# Design review: a minibinder against a nuclear transport factor 2 family protein

The target is a nuclear transport factor 2 family protein from Gammaproteobacteria.

Target sequence: MPADAQKNLVSDASVADYPLWLKRFIGTYQSLAVGPLDPLATLYHPQVQFQDPLHQVQGLESLLSYFAGLYSKLTQCKFQIDSVFYQGNSAALYWTMTYAHPQLNQGKPIRVEGHSLIRGEQDKVVYHRDYLDAGQMLYEHLPVVGALIRWVKGRASQ

Starting binder: SSLADERRAYIFSLLDRLEAGDGVELEVLKATAGFLLMFATKEESREFDEEVQRAQDTGNDSPSSIAAISRRHVDRIARRVNQ

Backbone model:
Amino acid sequence: MPADAQKNLVSDASVADYPLWLKRFIGTYQSLAVGPLDPLATLYHPQVQFQDPLHQVQGLESLLSYFAGLYSKLTQCKFQIDSVFYQGNSAALYWTMTYAHPQLNQGKPIRVEGHSLIRGEQDKVVYHRDYLDAGQMLYEHLPVVGALIRWVKGRASQ
Amino acid sequence: SSLADERRAYIFSLLDRLEAGDGVELEVLKATAGFLLMFATKEESREFDEEVQRAQDTGNDSPSSIAAISRRHVDRIARRVNQ
């Protein structure tokens, strides 16, 4: 058994048995980088429901607009999918994201761990929710809103 | 119709609630930070931060004052993005 294959958190047998919507989801996100988001458009049902800690989105057109907004300023973006748990039409995916934004962390890469719940129908994802600590991801690395952060903290101590 | 317009409208609704005393300071922070990351240039973000800081430094930082600053900057950025 290859020792470094233990870093491959998706087993060979498990991947081979995954439905197409899950295989494509995993493959697309692990190949994702800064640039065109066209590959993401093929994953999702036109009526997809998406949410993360910042936003809820209904429908593919709105979702692609939202992702375009999120990714447009990134200088680096990479997902590593660490674990996949699949049953029926649902999957839980635990991942590490590394990204860089010029206004966060002085433009240096930030690592965040999170997980997603997705649900598939036929060959499309119909539901996608990301779970992550938005405070650790955004606000601790965003010095250009420092004044607003200090103002909010000052309100809480009054 | 754009994402920037949608996020501006959401922020403005939060700012109305902030002025009403609804205790939404954290929600305003989250929504504003996200908006700046999506749409603002570095200069626009810096201008916002400096104006909020000056408001605090001069004691002109009531909820209504912070809301007014936020509305101007968010509106200006959304208009630029939509051009």

Every structure and effect on binding described here comes from computation rather than experiment.

## 1. K30F and S64E

Binder Lys30, in helix 2, only grazes target Tyr139, and Ser64, in helix 4, has no steady target contact. Taken on its own, this pair appears to favor predicted binding, and both changes carry forward. Phe30 packs against target Leu54, Met137 and Leu138, while Glu64 stays unengaged. Covering that hydrophobic patch is the likely benefit, though neither change is tested alone.

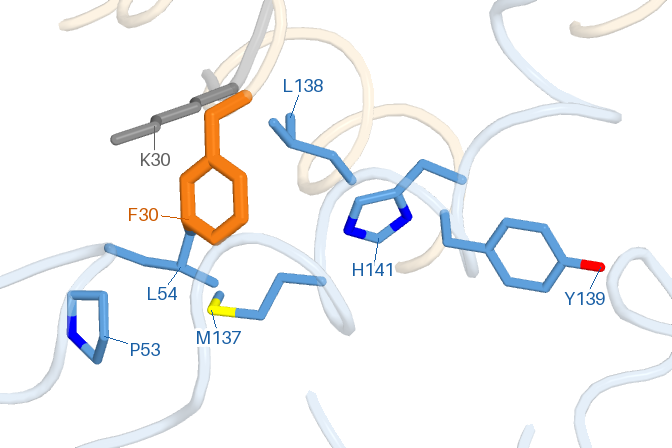
K30F near target Leu54, Met137 and Leu138, with the old side chain gray, the new one orange and target residues blue. Throughout, dashed lines are the polar contacts of just the one model drawn; the description keeps to bonds found in a majority of the models.

## 2. F30Q and A33Y

In binder helix 2, Phe30 covers that patch and Ala33 sits against target His141 and Val145. These changes lower predicted affinity and are dropped. Gln30 only skims target Pro53, Leu54 and Ala134, and Tyr33 hardly reaches Val145. Glutamine probably gives up hydrophobic packing, and tyrosine may not fit alanine's space.

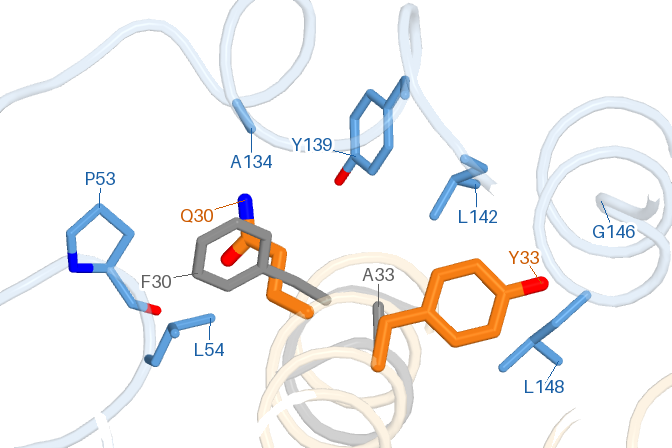
F30Q and A33Y with target Pro53, Leu54, Ala134 and Leu142.

## 3. M38I and Q56L

Binder Met38, in helix 2, rests on target Tyr66, Gly69 and Leu70. Binder Gln56, in helix 3, contacts target Trp151 and hydrogen-bonds to its backbone and that of Ala147. Predicted affinity shows a large decline from the best design so far, which stays in place. No reliable bound arrangement emerges, so the cause is unclear, although leucine cannot make glutamine's side-chain hydrogen bonds.

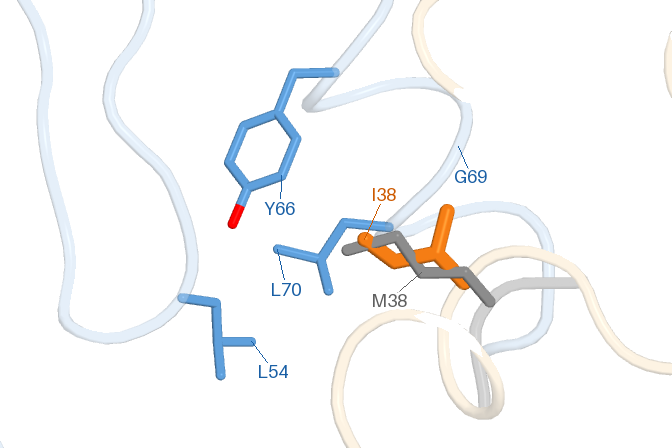
M38I with target Tyr66, Gly69 and Leu70.

## 4. A33V and F39W

Binder Ala33 meets target His141 and Val145, while Phe39, also in helix 2, brushes target Lys73. Together, these changes appear to strongly disfavor modelled binding, and neither is kept. The binder cannot be placed with confidence. Both side chains grow, so crowding is plausible.

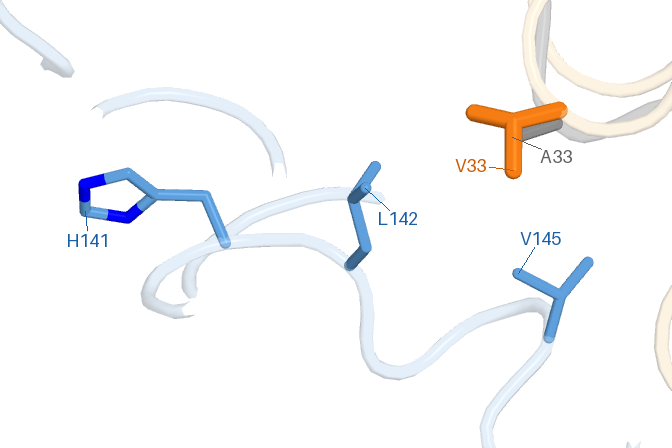
A33V with target His141, Leu142 and Val145.

## 5. L26Y, L37Q and F39W

In binder helix 2, Leu26 and Phe39 lightly touch target Val152 and Lys73, respectively. Binder Leu37 nestles among target His101, Leu104, His141 and Val144, with a backbone hydrogen bond to His101. The trio sharply lowers predicted affinity and is discarded. The complex is uncertain, but a polar amide may suit leucine's site poorly.

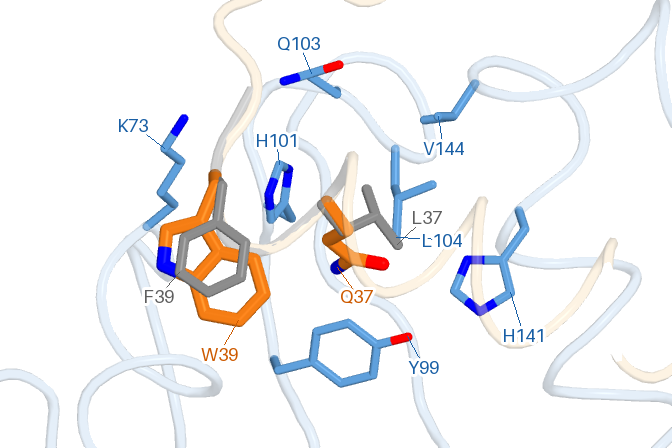
L37Q and F39W laid onto the earlier design's pose, near target Lys73, His101 and Leu104.

## 6. L37N, A40R and Q56R

Binder Leu37 occupies that same site, loop residue Ala40 makes backbone hydrogen bonds to target Lys73 and Gln103, and binder Gln56 bonds to target Ala147 and Trp151. Expected affinity falls far below the best design so far, so the changes are dropped. No dependable pose results. Lost leucine packing, or an arginine near target Lys73 or Arg150, could contribute.

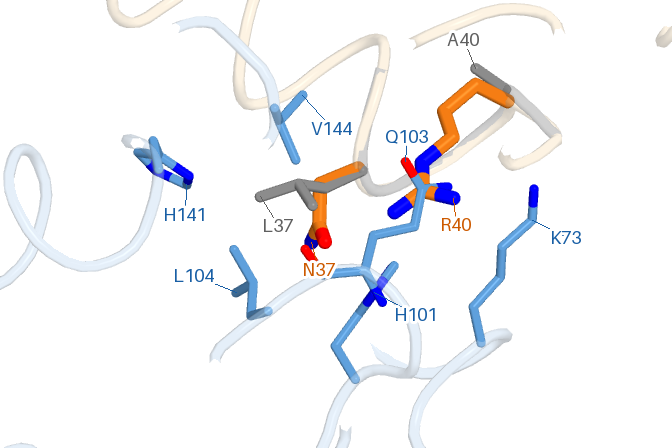
L37N and A40R laid onto the earlier design's pose, near target Lys73, His101 and Gln103.

## 7. R7M, M38I and Q56L

Binder Arg7, in helix 1, lies against target His55 and hydrogen-bonds to it and to the Leu54 backbone. Binder Met38 and Gln56 contact the target's Tyr66 and Trp151 regions, as in design 3. Taken as a set, these changes appear to strongly favor predicted binding, and all three carry forward.

Met7 packs against target His55 and Tyr66. Ile38 retains methionine's partners and adds a backbone hydrogen bond to target Lys73, while Leu56 lies against target Ala147, Arg150 and Trp151. Binder Tyr10 and Leu26 also gain contact with target Gln56 and Val152, respectively.

Only R7M separates this design from design 3, so it makes the difference in this background. A flexible nonpolar chain may settle helix 1 against the target's rings better than arginine does. Whether the other two changes help is unresolved.

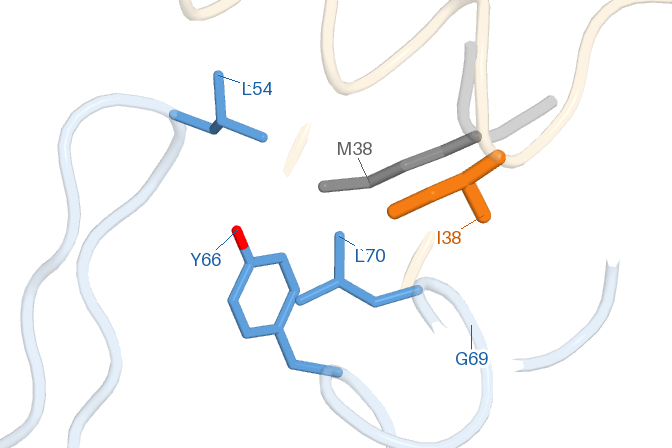
M38I with target Leu54, Tyr66, Gly69 and Leu70.

## 8. L36N and S45N

Binder Leu36, in helix 2, grazes target Lys73, Gln103, Val144 and Val145, and binder Ser45, in helix 3, hydrogen-bonds to Gln103. The pair lowers predicted affinity and is not kept. Asn36 bonds to the target's Val144 backbone, and Asn45 keeps the Gln103 bond while touching Val144. Binder Leu29 gains target Leu138, but Ala40 loses its bond to Lys73 and Leu56 leaves Ala147. The new hydrogen bond may not repay those losses and the cost of stripping water from an amide.

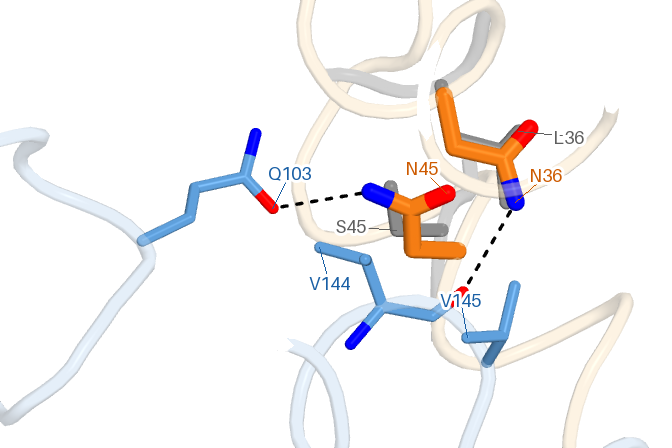
L36N and S45N with target Gln103, Val144 and Val145.

## 9. L37A and A40E

Binder Leu37 now contacts target His101, Leu104 and Val144, and Ala40 bonds to target Lys73 and Gln103. The prediction is a steep decline in affinity from the best design so far, which stands. No trustworthy complex is available. Alanine probably leaves the leucine site underfilled, though glutamate could also disturb the loop.

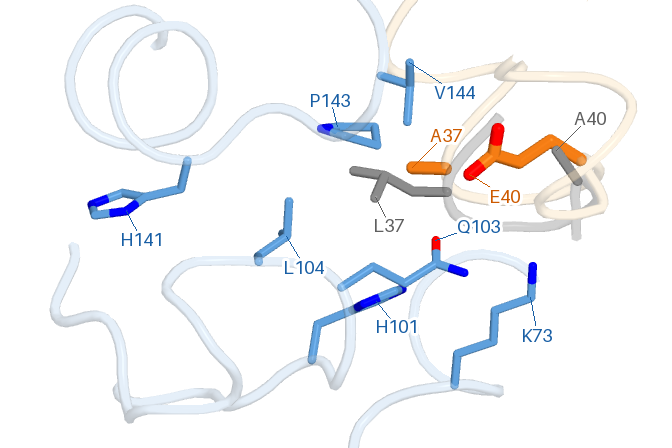
L37A and A40E with target Lys73, His101, Gln103 and Leu104.

## 10. A33S and L37A

Binder Ala33 touches target His141 and Val145, one helical turn from Leu37 at target His101, Leu104 and Val144. This pair appears to greatly disfavor computed binding and is dropped. Placement is again uncertain. The shared L37A casts suspicion on lost packing, but it is never isolated.

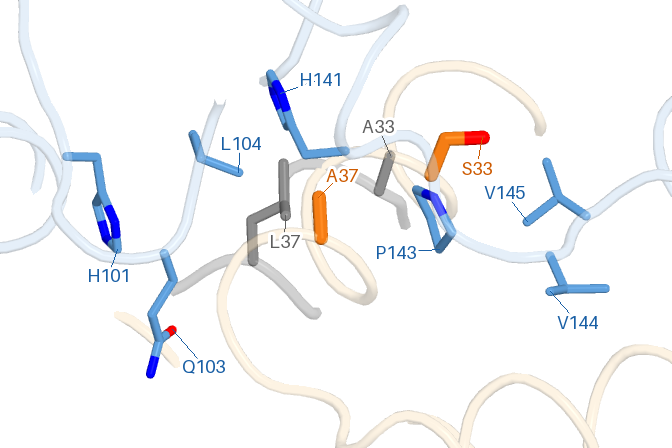
A33S and L37A with target His101, Leu104, His141 and Val145.

## 11. L3V and D61N

Binder Leu3, in helix 1, rests on target Ser65 and Tyr66. Binder loop residue Asp61 contacts target Trp151 and makes a backbone hydrogen bond to it. These changes greatly lower predicted affinity and are discarded. Both new residues keep their partners, so local contacts do not explain the result. Elsewhere, binder Phe30 and Pro63 gain target Ala134 and Trp151, while binder Ala33 and Leu37 lose His141 and His101, suggesting an unfavorable shift.

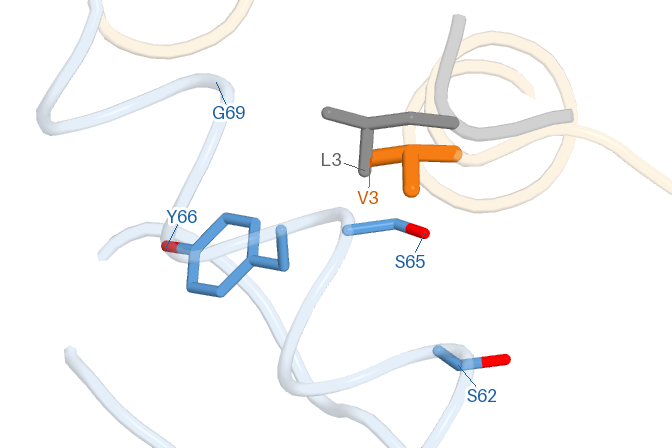
L3V with target Ser65 and Tyr66.

## 12. Y10R and T32L

Binder Tyr10, in helix 1, lies on target His55 and Gln56, and binder Thr32, in helix 2, meets target Leu148. Modelled affinity declines from the best design so far, and neither change stays. Arg10 keeps His55 and bonds to the target's Leu54 backbone but gives up Gln56, while Leu32 still touches Leu148. Binder Leu29 gains target Leu138, yet Ala33 and Leu37 again lose His141 and His101, which may outweigh the additions.

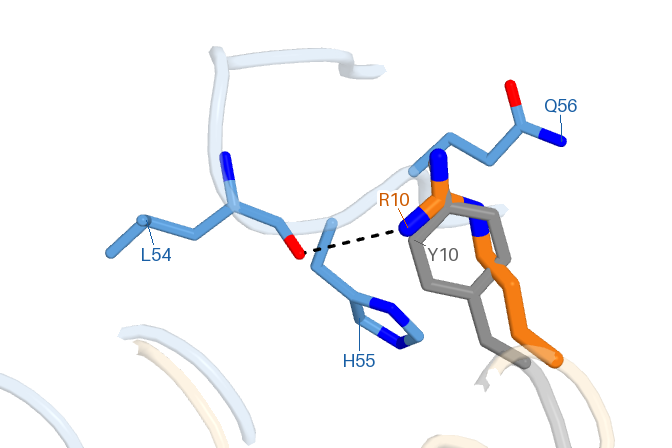
Y10R with target Leu54, His55 and Gln56.

## 13. L3R and A40D

Binder Leu3 contacts target Ser65 and Tyr66, and Ala40 bonds to target Lys73 and Gln103. Taken together, the changes appear to heavily disfavor predicted binding and are dropped. No bound geometry is convincing. Either new charge might be costly to bury.

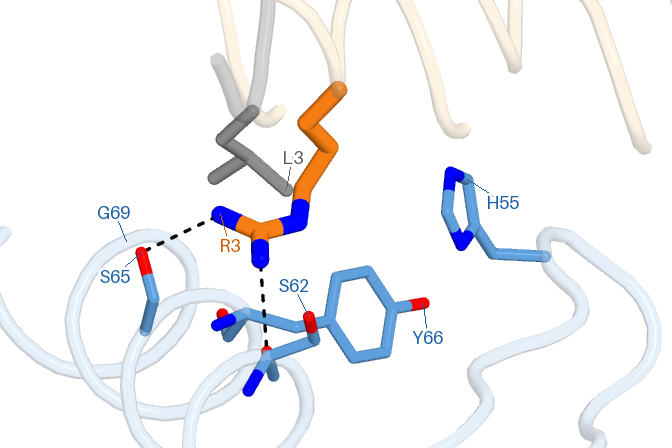
L3R with target Ser62, Ser65 and Tyr66.

## 14. E6R, L37H and L56F

Binder Glu6, in helix 1, hydrogen-bonds to target Ser62. Binder Leu37 fills the site beside target His101, and Leu56 contacts target Ala147, Arg150 and Trp151. This combination sharply lowers expected affinity and is not retained. Without a reliable pose, charge reversal and poorly fitting rings remain only possible causes.

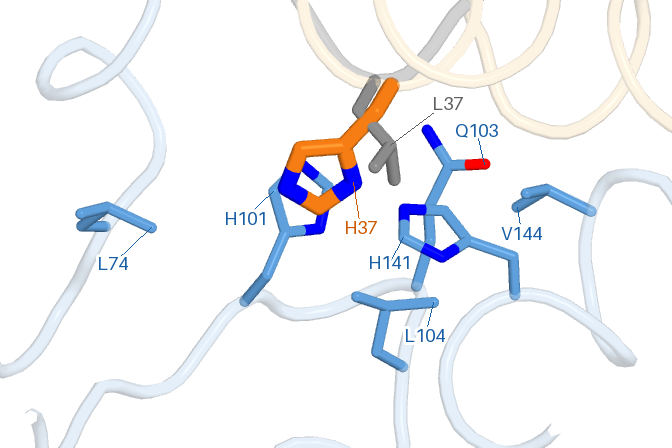
L37H laid onto the earlier design's pose, near target His101, Leu104 and Val144.

## 15. A33N and I66Y

Binder Ala33 sits against target His141 and Val145, and Ile66, in helix 4, against target Trp151. Predicted affinity drops far below the best design so far, which is retained. Asn33 contacts target Leu142 instead, and Tyr66 adds target Leu148. Binder Phe30 gains target Pro53, but Leu26 loses Val152. Binder Leu37 switches its backbone bond from target His101 to Lys73, and Ala40 loses its bond to Gln103. Either larger side chain may be displacing helix 2.

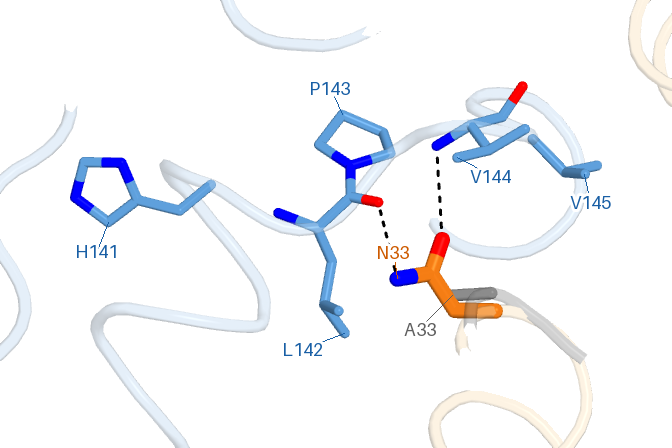
A33N with target His141, Leu142 and Val145.

## What this target wants from a binder

Design 7 is the best overall, with predicted binding far better than the start. It carries R7M, K30F, M38I, Q56L and S64E.

Final binder: SSLADEMRAYIFSLLDRLEAGDGVELEVLFATAGFLLIFATKEESREFDEEVQRALDTGNDSPESIAAISRRHVDRIARRVNQ

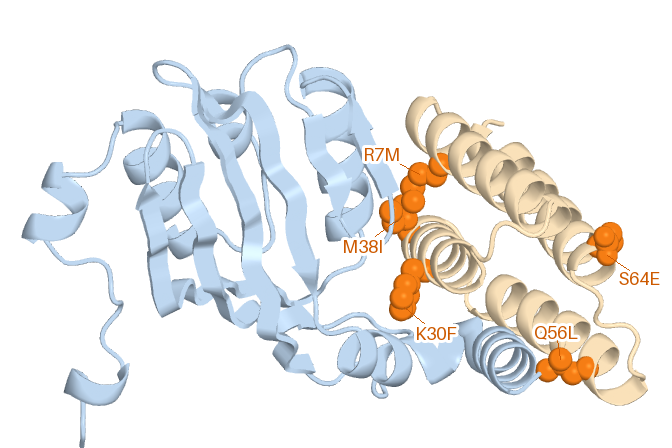
The final complex, with the target pale blue, the binder pale orange and side chains that differ from the start as orange spheres.

The predictions favor a hydrophobic face on binder helix 2: Leu29 against target Val145, Leu148, Ile149 and Val152; Phe30 on Met137 and Leu138; a small Ala33 by His141 and Val145; Leu37 among His101, Leu104 and Val144; and Ile38 on Tyr66, Gly69 and Leu70.

On one flank, they favor uncharged packing residues at binder positions 3, 7 and 10, with the clearest evidence for Met7. On the other, binder Leu18, Leu56 and Ile66 surround target Trp151. Polar links include the binder's Ala40 backbone bonds and two left untested: Glu25's salt bridge to target Arg155 and Asp49's bonds to the target's Gly146 and Ala147 backbone.

The predictions disfavor designs with a polar residue at binder position 30, anything larger than alanine at 33, a replacement for Leu37 or a charge at 40, although each such change comes with others. They also caution against adding contacts at the expense of those between helix 2 and target His101 and His141.